User: I have two sequences to work from, a target and a starting binder of 75 residues.
The target, a SnoaL-like domain-containing protein from Halobacteria: MADTDTDAADADPEAVVRDYYDAVDAERYDELVSLFTDDVRYERPGQVAITGREELREFYLTGRPLEDGSHEIHDVLVDGTAAAVRGTFSGVQDGERVEFGFADVHELEEGQIARRYTFTDRDEV
The starting binder: MSRLSRRLLVVFVVALMIRYKAKTLSREEFERFYRRNRERLEEYFGGEPPEERERLLRLLDEVYEEIVEEFYGSQ

Here is the predicted structure of the unmutated complex.
């Protein structure tokens, strides 16, 4: 990006993960996928892991059970290239309003998310 | 003081989420919520050597016991 204030090779993990939440809430899925490595692994409770950008794109385009979402970030903890986020999600699932707490872990490689895990106060998301 | 490892950072953020729920749940509800998230954390560490996985889960268990004593210790 010509006008970014962040060097790509030294991208701040907090800034990268906040970009993730902005992109997913805005449903900008091409931008969202570009934040991840080619060989990303994304794990969620009770679900088969999503591996690679192609599966990730398909998940966000057609497979994601959550719509019209908004992530409220409460805590961000950074250590090296890892960022852990605690927050509250509000959105729509199966036509119903839902709200739940979450904790996400993002592990970065060279400024991109390589591994992502989600913990929630619900059985499945 | 040394930096927190990525593994300890994950344990701490899960513990924070769990601690906030203790404020609103009964002891029985909290225990069920804890067991489920402990299981999820075990899955997250599935690629770790078993001894390291058990060490990290013991740290979470210790935090859980402190939370139980703090919020339910007179029960």
């Amino acid at each position: 990006m010509a006008d970014t204030d962040t060097d790509a090779a030294d991208a701040d993990p907090e800034a990268v993960v906040r970009d993730y939440y902005d992109a997913v809430d805005a449903e900008r899925y091409d931008e969202l996928v570009s934040l991840f490595t080619d060989d990303v692994r994304y794990e969620r409770p009770g679900q088969v892991a999503i591996t690679g950008r192609e599966e990730l794109r398909e998940f966000y385009l057609t497979g994601r059970p959550l719509e019209d979402g908004s992530h409220e970030i409460h805590d961000v903890l950074v250590d090296g290239t890892a960022a852990a986020v605690r927050g509250t999600f509000s959105g729509v699932q199966d036509g119903e309003r839902v709200e739940f707490g979450f904790a996400d872990v993002h592990e970065l490689e060279e400024g991109q998310i390589a591994r992502r895990y989600t913990f929630t106060d619900r059985d499945e998301v | 003081m040394s930096r927190l490892s990525r593994r300890l950072l994950v344990v701490f953020v899960v513990a924070l989420m769990i601690r906030y729920k203790a404020k609103t749940l009964s002891r029985e509800e909290f225990e069920r919520f804890y067991r489920r998230n402990r299981e999820r954390l075990e899955e997250y560490f599935g690629g770790e050597p078993p001894e390291e996985r058990e060490r990290l889960l013991r740290l979470l268990d210790e935090v859980y016991e402190e939370i139980v004593e703090e919020f339910y210790g007179s029960q």
Where on the target does this binder sit?

Expert: It sits on a face built mostly from strands, with loops at the edge. The target offers greasy residues there (L77, A82, A84, F102, A103, V105, F119), along with acidic D79, E107, D121 and D123 and basic R86, R115 and R122. Two binder helices cover it. From helix 1, L9, V10, V13, V14 and M17 supply apolar contacts, and K21 pairs with D121. From helix 2, F33 touches D121, R36 pairs with D123, L41 lies against F119, and N37, R40 and Y44 add hydrogen bonds. All of this is modelled: the structures and the binding outcomes below are calculations, and only experiments could confirm them.

User: Start with F33L, a single change on helix 2. Does it leave the binder binding the target better or worse than the starting design?

Expert: Better, and by a wide margin, according to the prediction. F33L becomes part of the baseline. On the binder, F33 rests against the target's D121, and L33 still does. Nearby, M17 gains contact with D121 and L16 with R86, while K21 loses its salt bridge to D121. Leucine is smaller than phenylalanine and not aromatic, which may suit this edge better, but the contacts don't account for so large a gain.

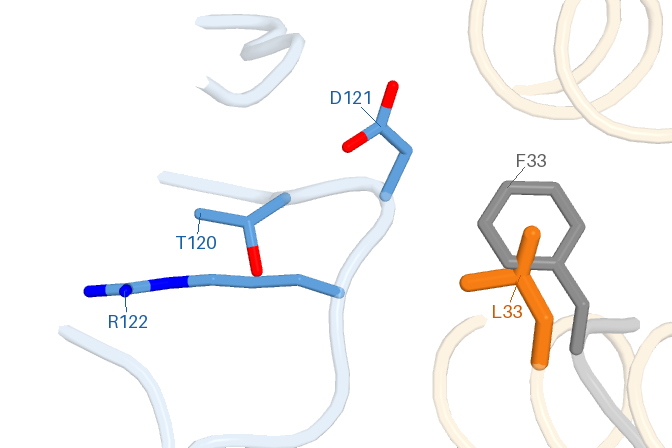
Close-up of F33L, with the old side chain in gray, the new one in orange, and target residues T120, D121 and R122 in blue. These views use one predicted model apiece and draw its polar contacts as dashes; a bond that most other predictions lack is treated as absent in the text.

User: Next, R36E and R40T together, both on helix 2. Does this variant retain, exceed or fall short of the baseline's binding?

Expert: It is predicted to fall far short, so neither change is kept. In the baseline, the R36 side chain hydrogen-bonds to the target's T120 and to the backbone of R122. R40 lies against P45 and F119, and its own backbone hydrogen-bonds to Y117. The variant's modelled pose is too uncertain to say what E36 and T40 touch. R36E reverses a charge close to the target's D121 and D123, so repulsion is a plausible cause, but the pair doesn't show how much each change contributes.

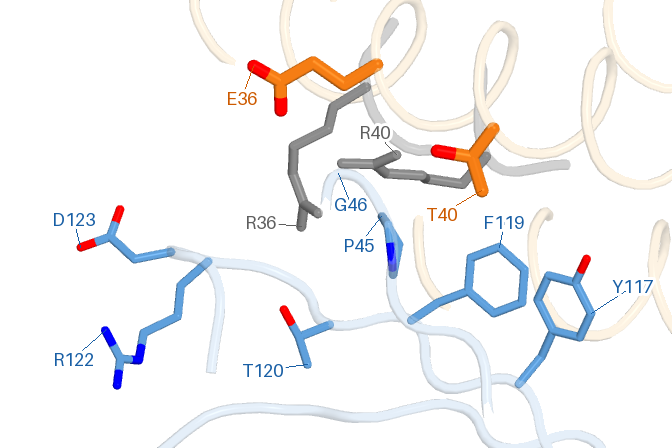
Close-up of R36E and R40T, with target residues P45, G46, Y117, F119, T120, R122 and D123.

User: Were the binder to carry V13Y on helix 1 and L41S on helix 2, how would it fare?

Expert: Likely much worse than the baseline, which stays as it was. V13 touches L77, A84, R86 and A103 on the target. Y13 keeps the first three and adds D75 and V85, but loses A103. L41 lies against F119, and S41 hardly reaches it. L9 also loses V78. Replacing leucine with small, polar serine probably weakens the greasy contact with F119, and the larger tyrosine may fit poorly as well. The two can't be separated here.

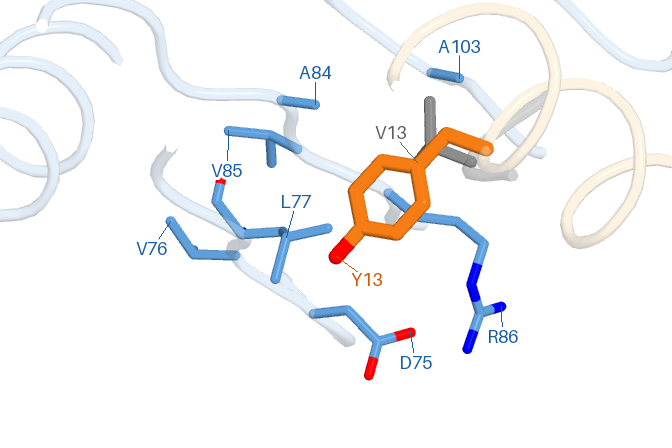
Close-up of V13Y, with target residues D75, V76, L77, A84, V85, R86 and A103.

User: Now R3E and M17Y, both on helix 1. Better or worse?

Expert: Worse, by a large predicted margin, and both are dropped. Position 3 has no steady target contact before or after, so M17Y is the likelier culprit, though it isn't tested alone. M17 spans R86, G101, F102, A103, F119, T120 and D121. Y17 keeps most of these and hydrogen-bonds to the backbone of T120 and D121, but it loses F119. Around it, R6 loses its backbone hydrogen bond to D79, V13 loses A103 and L16 loses R86, while K21 regains its salt bridge with D121. The added polar contacts evidently don't compensate in the prediction; a stiff aromatic ring may suit this spot less than flexible methionine.

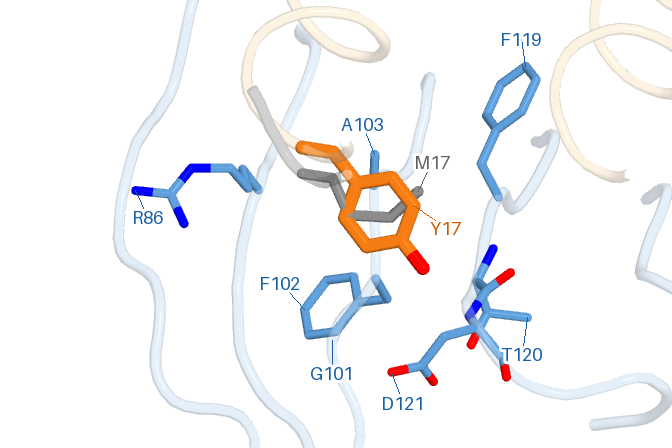
Close-up of M17Y, with target residues R86, G101, F102, A103, F119, T120 and D121.

User: Take R6Y with M17V instead, again on helix 1. Does that match the baseline, beat it or fall short?

Expert: It falls far short in the prediction, and the baseline is unchanged. R6 touches A82 and makes a backbone hydrogen bond to D79. Y6 keeps both, and adds V105 and a hydrogen bond to E107. V17, however, gives up G101, F119 and T120, keeping R86, F102, A103 and D121. Y44 gains F119, but Y20 loses R86. Valine is shorter than methionine, so lost reach at position 17 is a reasonable inference, though R6Y also removes a positive charge facing acidic residues.

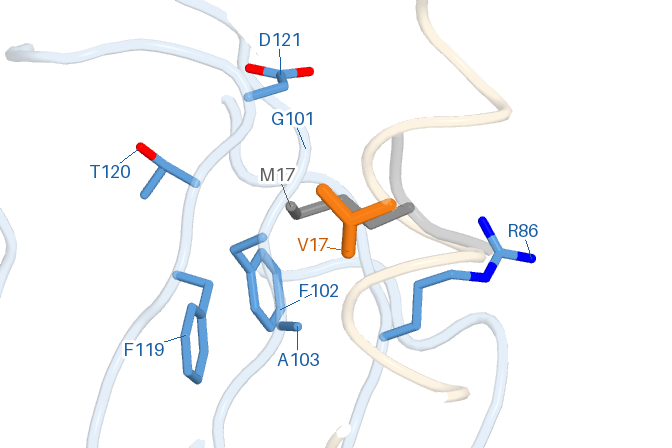
Close-up of M17V, with target residues R86, G101, F102, A103, F119, T120 and D121.

User: How would the binder fare with S5R, near the start of helix 1, and R40D on helix 2?

Expert: Likely better than the baseline, so both changes are carried forward alongside F33L. S5 scarcely meets the target's D79, whereas R5 forms a salt bridge with it. D40 keeps what R40 had: contact with P45 and F119, and a backbone hydrogen bond to Y117. Y44 trades V105 for F119. The new pairing of opposite charges at D79 is the clearest gain, but the two changes arrive together, so the credit can't be assigned.

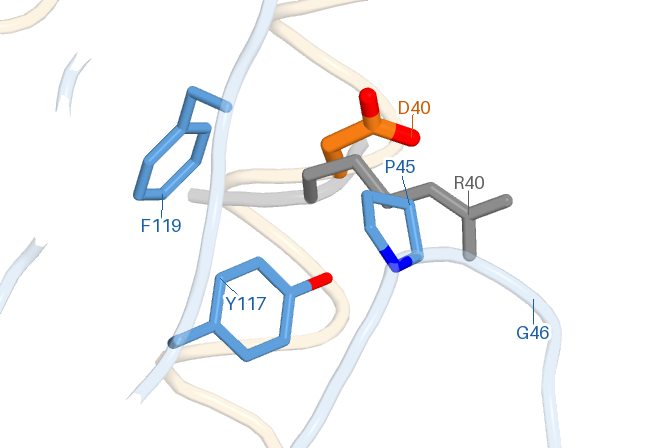
Close-up of R40D, with target residues P45, G46, Y117 and F119.

User: R7D sits on helix 1 and G46R in the loop after helix 2. Does that variant bind better or worse?

Expert: Neither; predicted binding looks about equal, and the baseline stays put. Position 7 has no steady target contact with either residue. G46 has none either, while R46 forms a salt bridge with the target's E43 but also comes near its R41, a like charge. The binder's own E43 now lies close to the target's E43, another like-charge pair. V13 gains R86, and Y44 loses its backbone hydrogen bond to R115. The attractions and repulsions may roughly cancel.

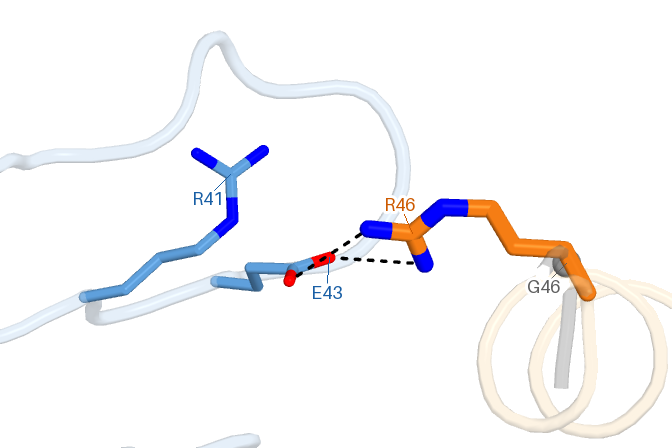
Close-up of G46R, with target residues R41 and E43.

User: What about L16Y and M17L, neighbors on helix 1? Does the variant retain the baseline's binding?

Expert: It retains it, as far as the prediction can tell, and neither change is adopted. Y16 still touches R86, as L16 does. L17 gives up R86 and gains G101, keeping F102, A103, F119, T120 and D121. Elsewhere Y44 gains V105 and V13 loses L77. Leucine, like methionine, is a fairly large, flexible apolar residue, which probably explains why it serves at position 17.

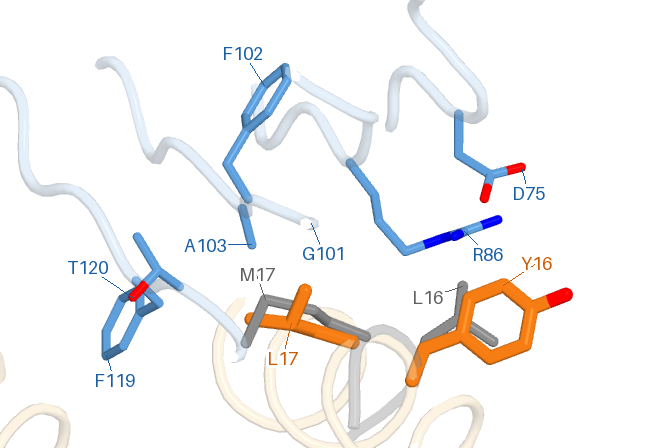
Close-up of L16Y and M17L, with target residues D75, R86, G101, F102, A103, F119 and T120.

User: Were helix 2 to carry R36H and L41F, how would it compare?

Expert: Likely far worse than the baseline, which stands. R36 hydrogen-bonds to T120 and to the backbone of R122; H36 has only a contact with D123. L41 lies against F119, while F41 just grazes it, so the larger ring brings no extra contact. L9 gains A82. Losing arginine's long, charged side chain probably hurts, but the change at 41 could contribute too.

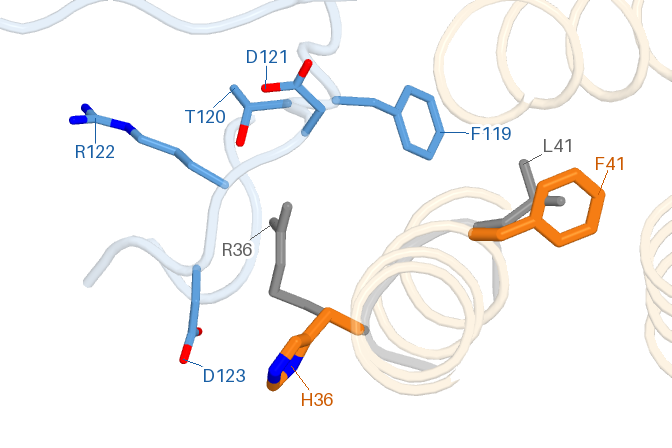
Close-up of R36H and L41F, with target residues F119, T120, D121, R122 and D123.

User: And R6K with L9N on helix 1: better or worse?

Expert: Neither, by prediction; the two look about equal, and the baseline is kept. R6 now has a salt bridge with E107 and touches A82. K6 keeps both and adds a backbone hydrogen bond to D79. N9 holds L77 but loses A84. V13 gains R86, and Y44 swaps its R115 contacts for V105. Lysine preserves the positive charge that E107 favors, which may help offset the less greasy asparagine.

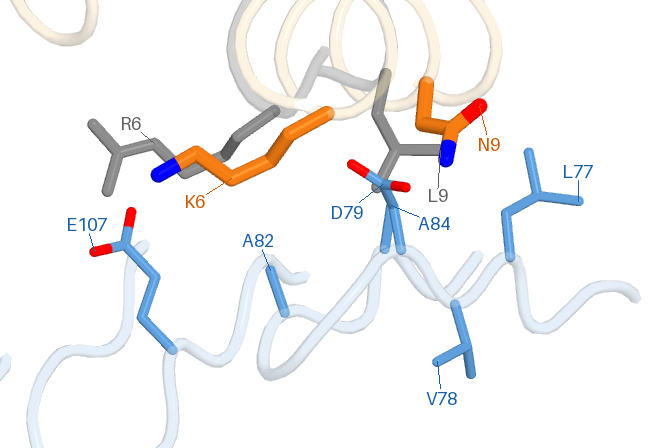
Close-up of R6K and L9N, with target residues L77, V78, D79, A82, A84 and E107.

User: D40L is a single change on helix 2. Does it exceed, retain or fall short of the baseline?

Expert: It falls short, by a plain predicted margin, so D40 remains. L40 touches P45 and F119 and keeps the backbone hydrogen bond to Y117, exactly as D40 does. The contacts therefore don't explain the loss. What does change is that a charged, polar side chain becomes greasy, and that may be what costs it.

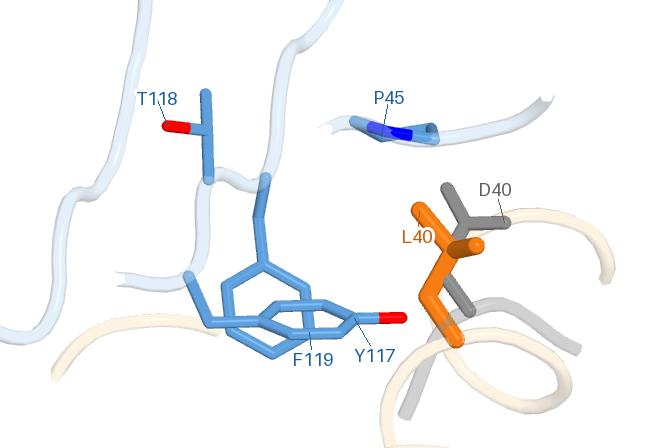
Close-up of D40L, with target residues P45, Y117, T118 and F119.

User: How would R36Y and Y44E, both on helix 2, fare together?

Expert: Likely far worse than the baseline, and neither is kept. R36 makes its hydrogen bonds to T120 and R122. Y44 hydrogen-bonds to E107, makes a backbone hydrogen bond to R115, and touches R115, Y117 and F119. The model gives no dependable placement for the new residues. Y44E puts a negative charge where the target has E107, so repulsion is likely, but R36Y also removes a charge and the effects remain entangled.

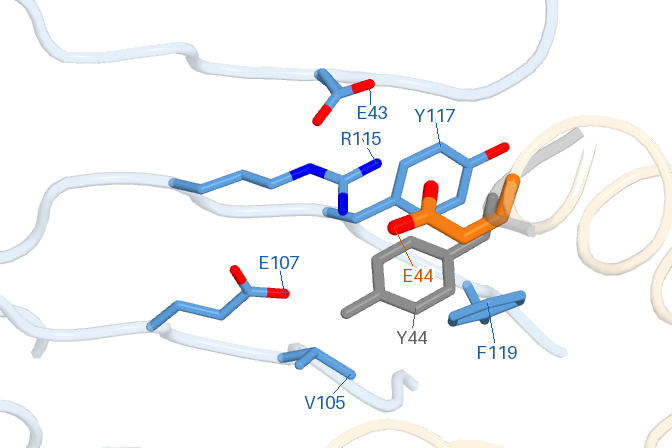
Close-up of Y44E, laid onto the earlier design's pose, with target residues E43, V105, E107, R115, Y117 and F119.

User: Now R19H and Y20E, adjacent on helix 1. Do they leave the binder better or worse?

Expert: Better, in the prediction, and both join the baseline with F33L, S5R and R40D. Position 19 has no steady target contact before or after. Y20 touches R86, while E20 only skims it. L9 gains A82 and L16 loses R86. Glutamate's negative charge is compatible with R86, but so faint a contact is thin evidence, and the contacts leave the improvement largely unexplained.

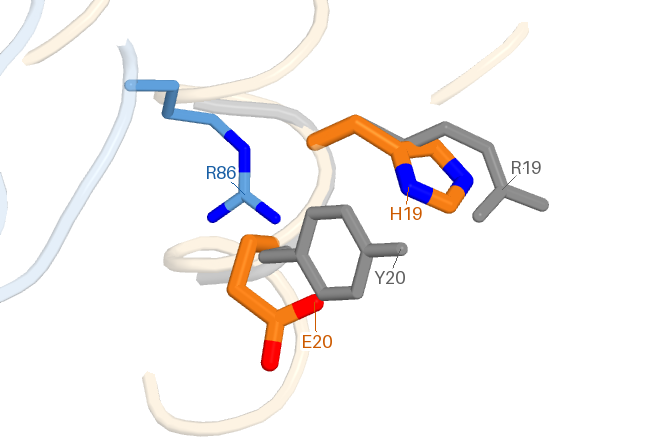
Close-up of R19H and Y20E, with target residue R86.

User: D40S and L41E are side by side on helix 2. Does this variant hold the baseline's level?

Expert: No, it is predicted to fall short, plainly though not drastically, and the baseline is unchanged. S40 keeps P45, F119 and the backbone hydrogen bond to Y117, and adds contact with Y117. E41 loses nearly all of L41's contact with F119, and Y44 lets go of F119 too. L9 swaps A82 for V78. A charged residue is a poor match for greasy F119, the likeliest reason, though D40S may also play a part.

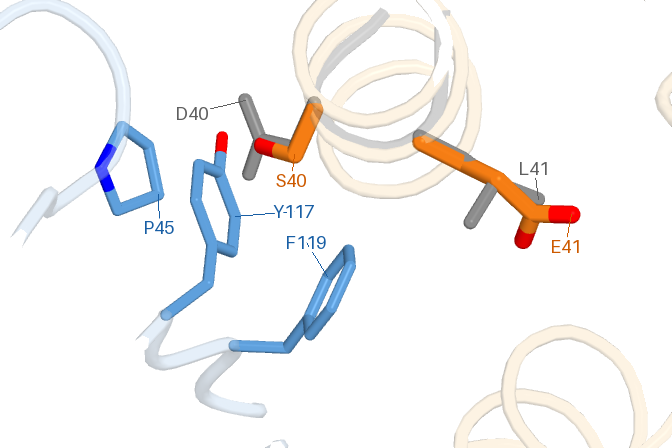
Close-up of D40S and L41E, with target residues P45, Y117 and F119.

User: Were V10A on helix 1 and G46R in the loop introduced, what would happen?

Expert: The variant is likely on par with the baseline, which stays. V10 touches V105 and F119; A10 loses F119 and has only a faint contact with V105. Position 46 has no steady target contact with either residue. Shrinking this apolar side chain seems to cost little, perhaps because neighboring greasy residues still cover the area.

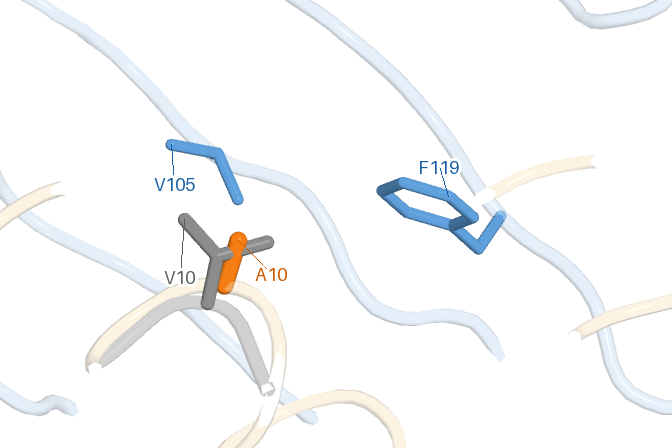
Close-up of V10A, with target residues V105 and F119.

User: And V10I with L16F, both on helix 1: better or worse?

Expert: Worse, by a plain predicted margin, so V10 and L16 stay. I10 keeps V105 but loses F119. L16 lightly touches D75, L77 and R86; F16 retains only a trace of R86. L9 loses A82 and F12 loses L77, while the R6 side chain gains a hydrogen bond to the backbone of D79. The added bulk may disturb the fit nearby, but which change does so is unclear.

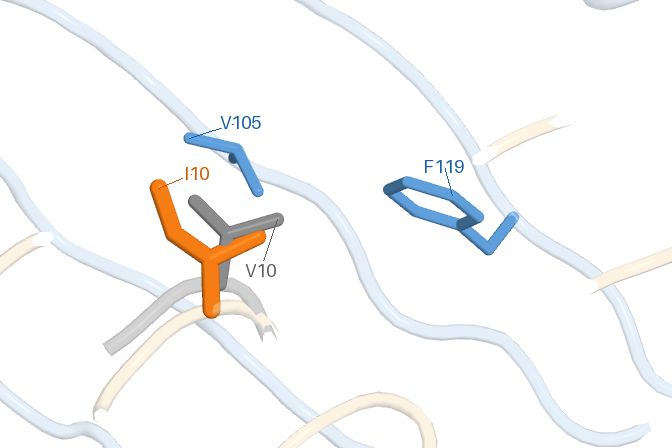
Close-up of V10I, with target residues V105 and F119.

User: Last pairing: L16Y on helix 1 and L41K on helix 2. Does it retain, exceed or fall short?

Expert: It falls far short in the prediction, and the baseline stands. L16 has light contacts with D75, L77 and R86, and L41 lies against F119. The variant's pose is too poorly defined to read new contacts. L16Y appears earlier without a penalty, beside M17L and on a slightly different baseline, so suspicion leans toward L41K, which sets a charge against greasy F119.

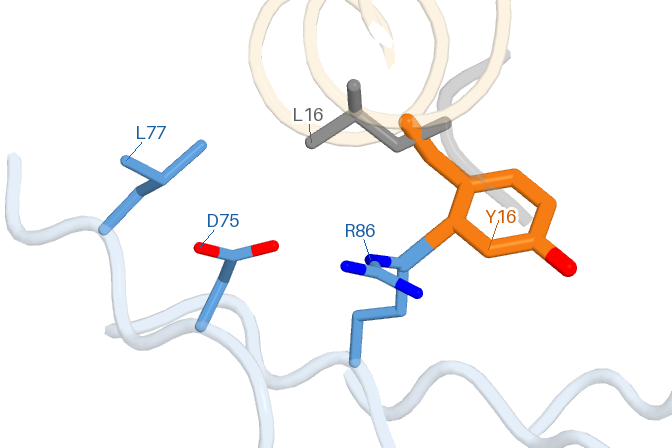
Close-up of L16Y, with target residues D75, L77 and R86.

User: Which design is best overall, then?

Expert: The baseline carrying F33L, S5R, R40D, R19H and Y20E. It is predicted to bind far better than the starting design, with a confidently modelled interface.
The best design: MSRLRRRLLVVFVVALMIHEKAKTLSREEFERLYRRNREDLEEYFGGEPPEERERLLRLLDEVYEEIVEEFYGSQ

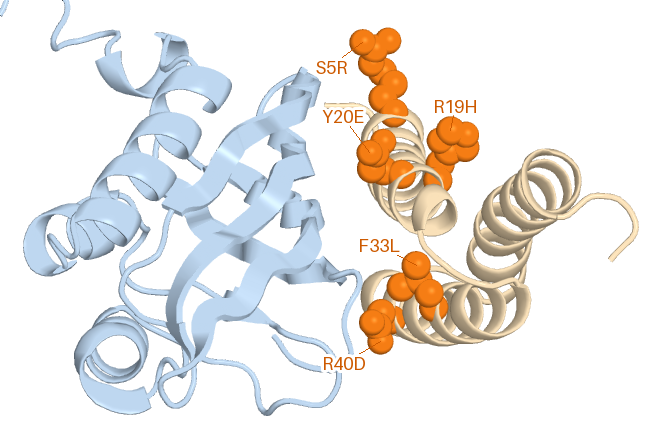
The whole final complex, with the target in pale blue, the binder in pale orange, and side chains that differ from the start as orange spheres.

User: What does this target want from a binder?

Expert: The predictions favor a greasy core with well-placed charges around it. On helix 1, L9, V10, V13, V14 and M17 cover L77, A84, A103, V105 and F119. Position 17 favors a long, flexible apolar side chain: leucine holds level there, while tyrosine and valine appear only in much weaker variants. Position 10 tolerates alanine, and position 9 even asparagine, each in a paired variant.

Positive charge suits the acidic spots: R5 faces D79, and arginine or lysine at 6 faces E107. On helix 2, R36 seems important for reaching T120 and R122, since glutamate, histidine and tyrosine all accompany large losses, though never alone. L41 is similar: serine, phenylalanine, glutamate and lysine all come with losses, so leucine against F119 is the safer choice. Y44 looks worth keeping for E107, on the evidence of one paired variant.

Two single changes give the cleanest lessons: leucine beats phenylalanine at 33, and aspartate beats leucine at 40. Avoid placing acidic residues near E107 or D123, charges against F119, or extra bulk in the helix 1 core. And don't judge by contact alone, because some of the clearest predicted differences here leave the contacts almost unchanged.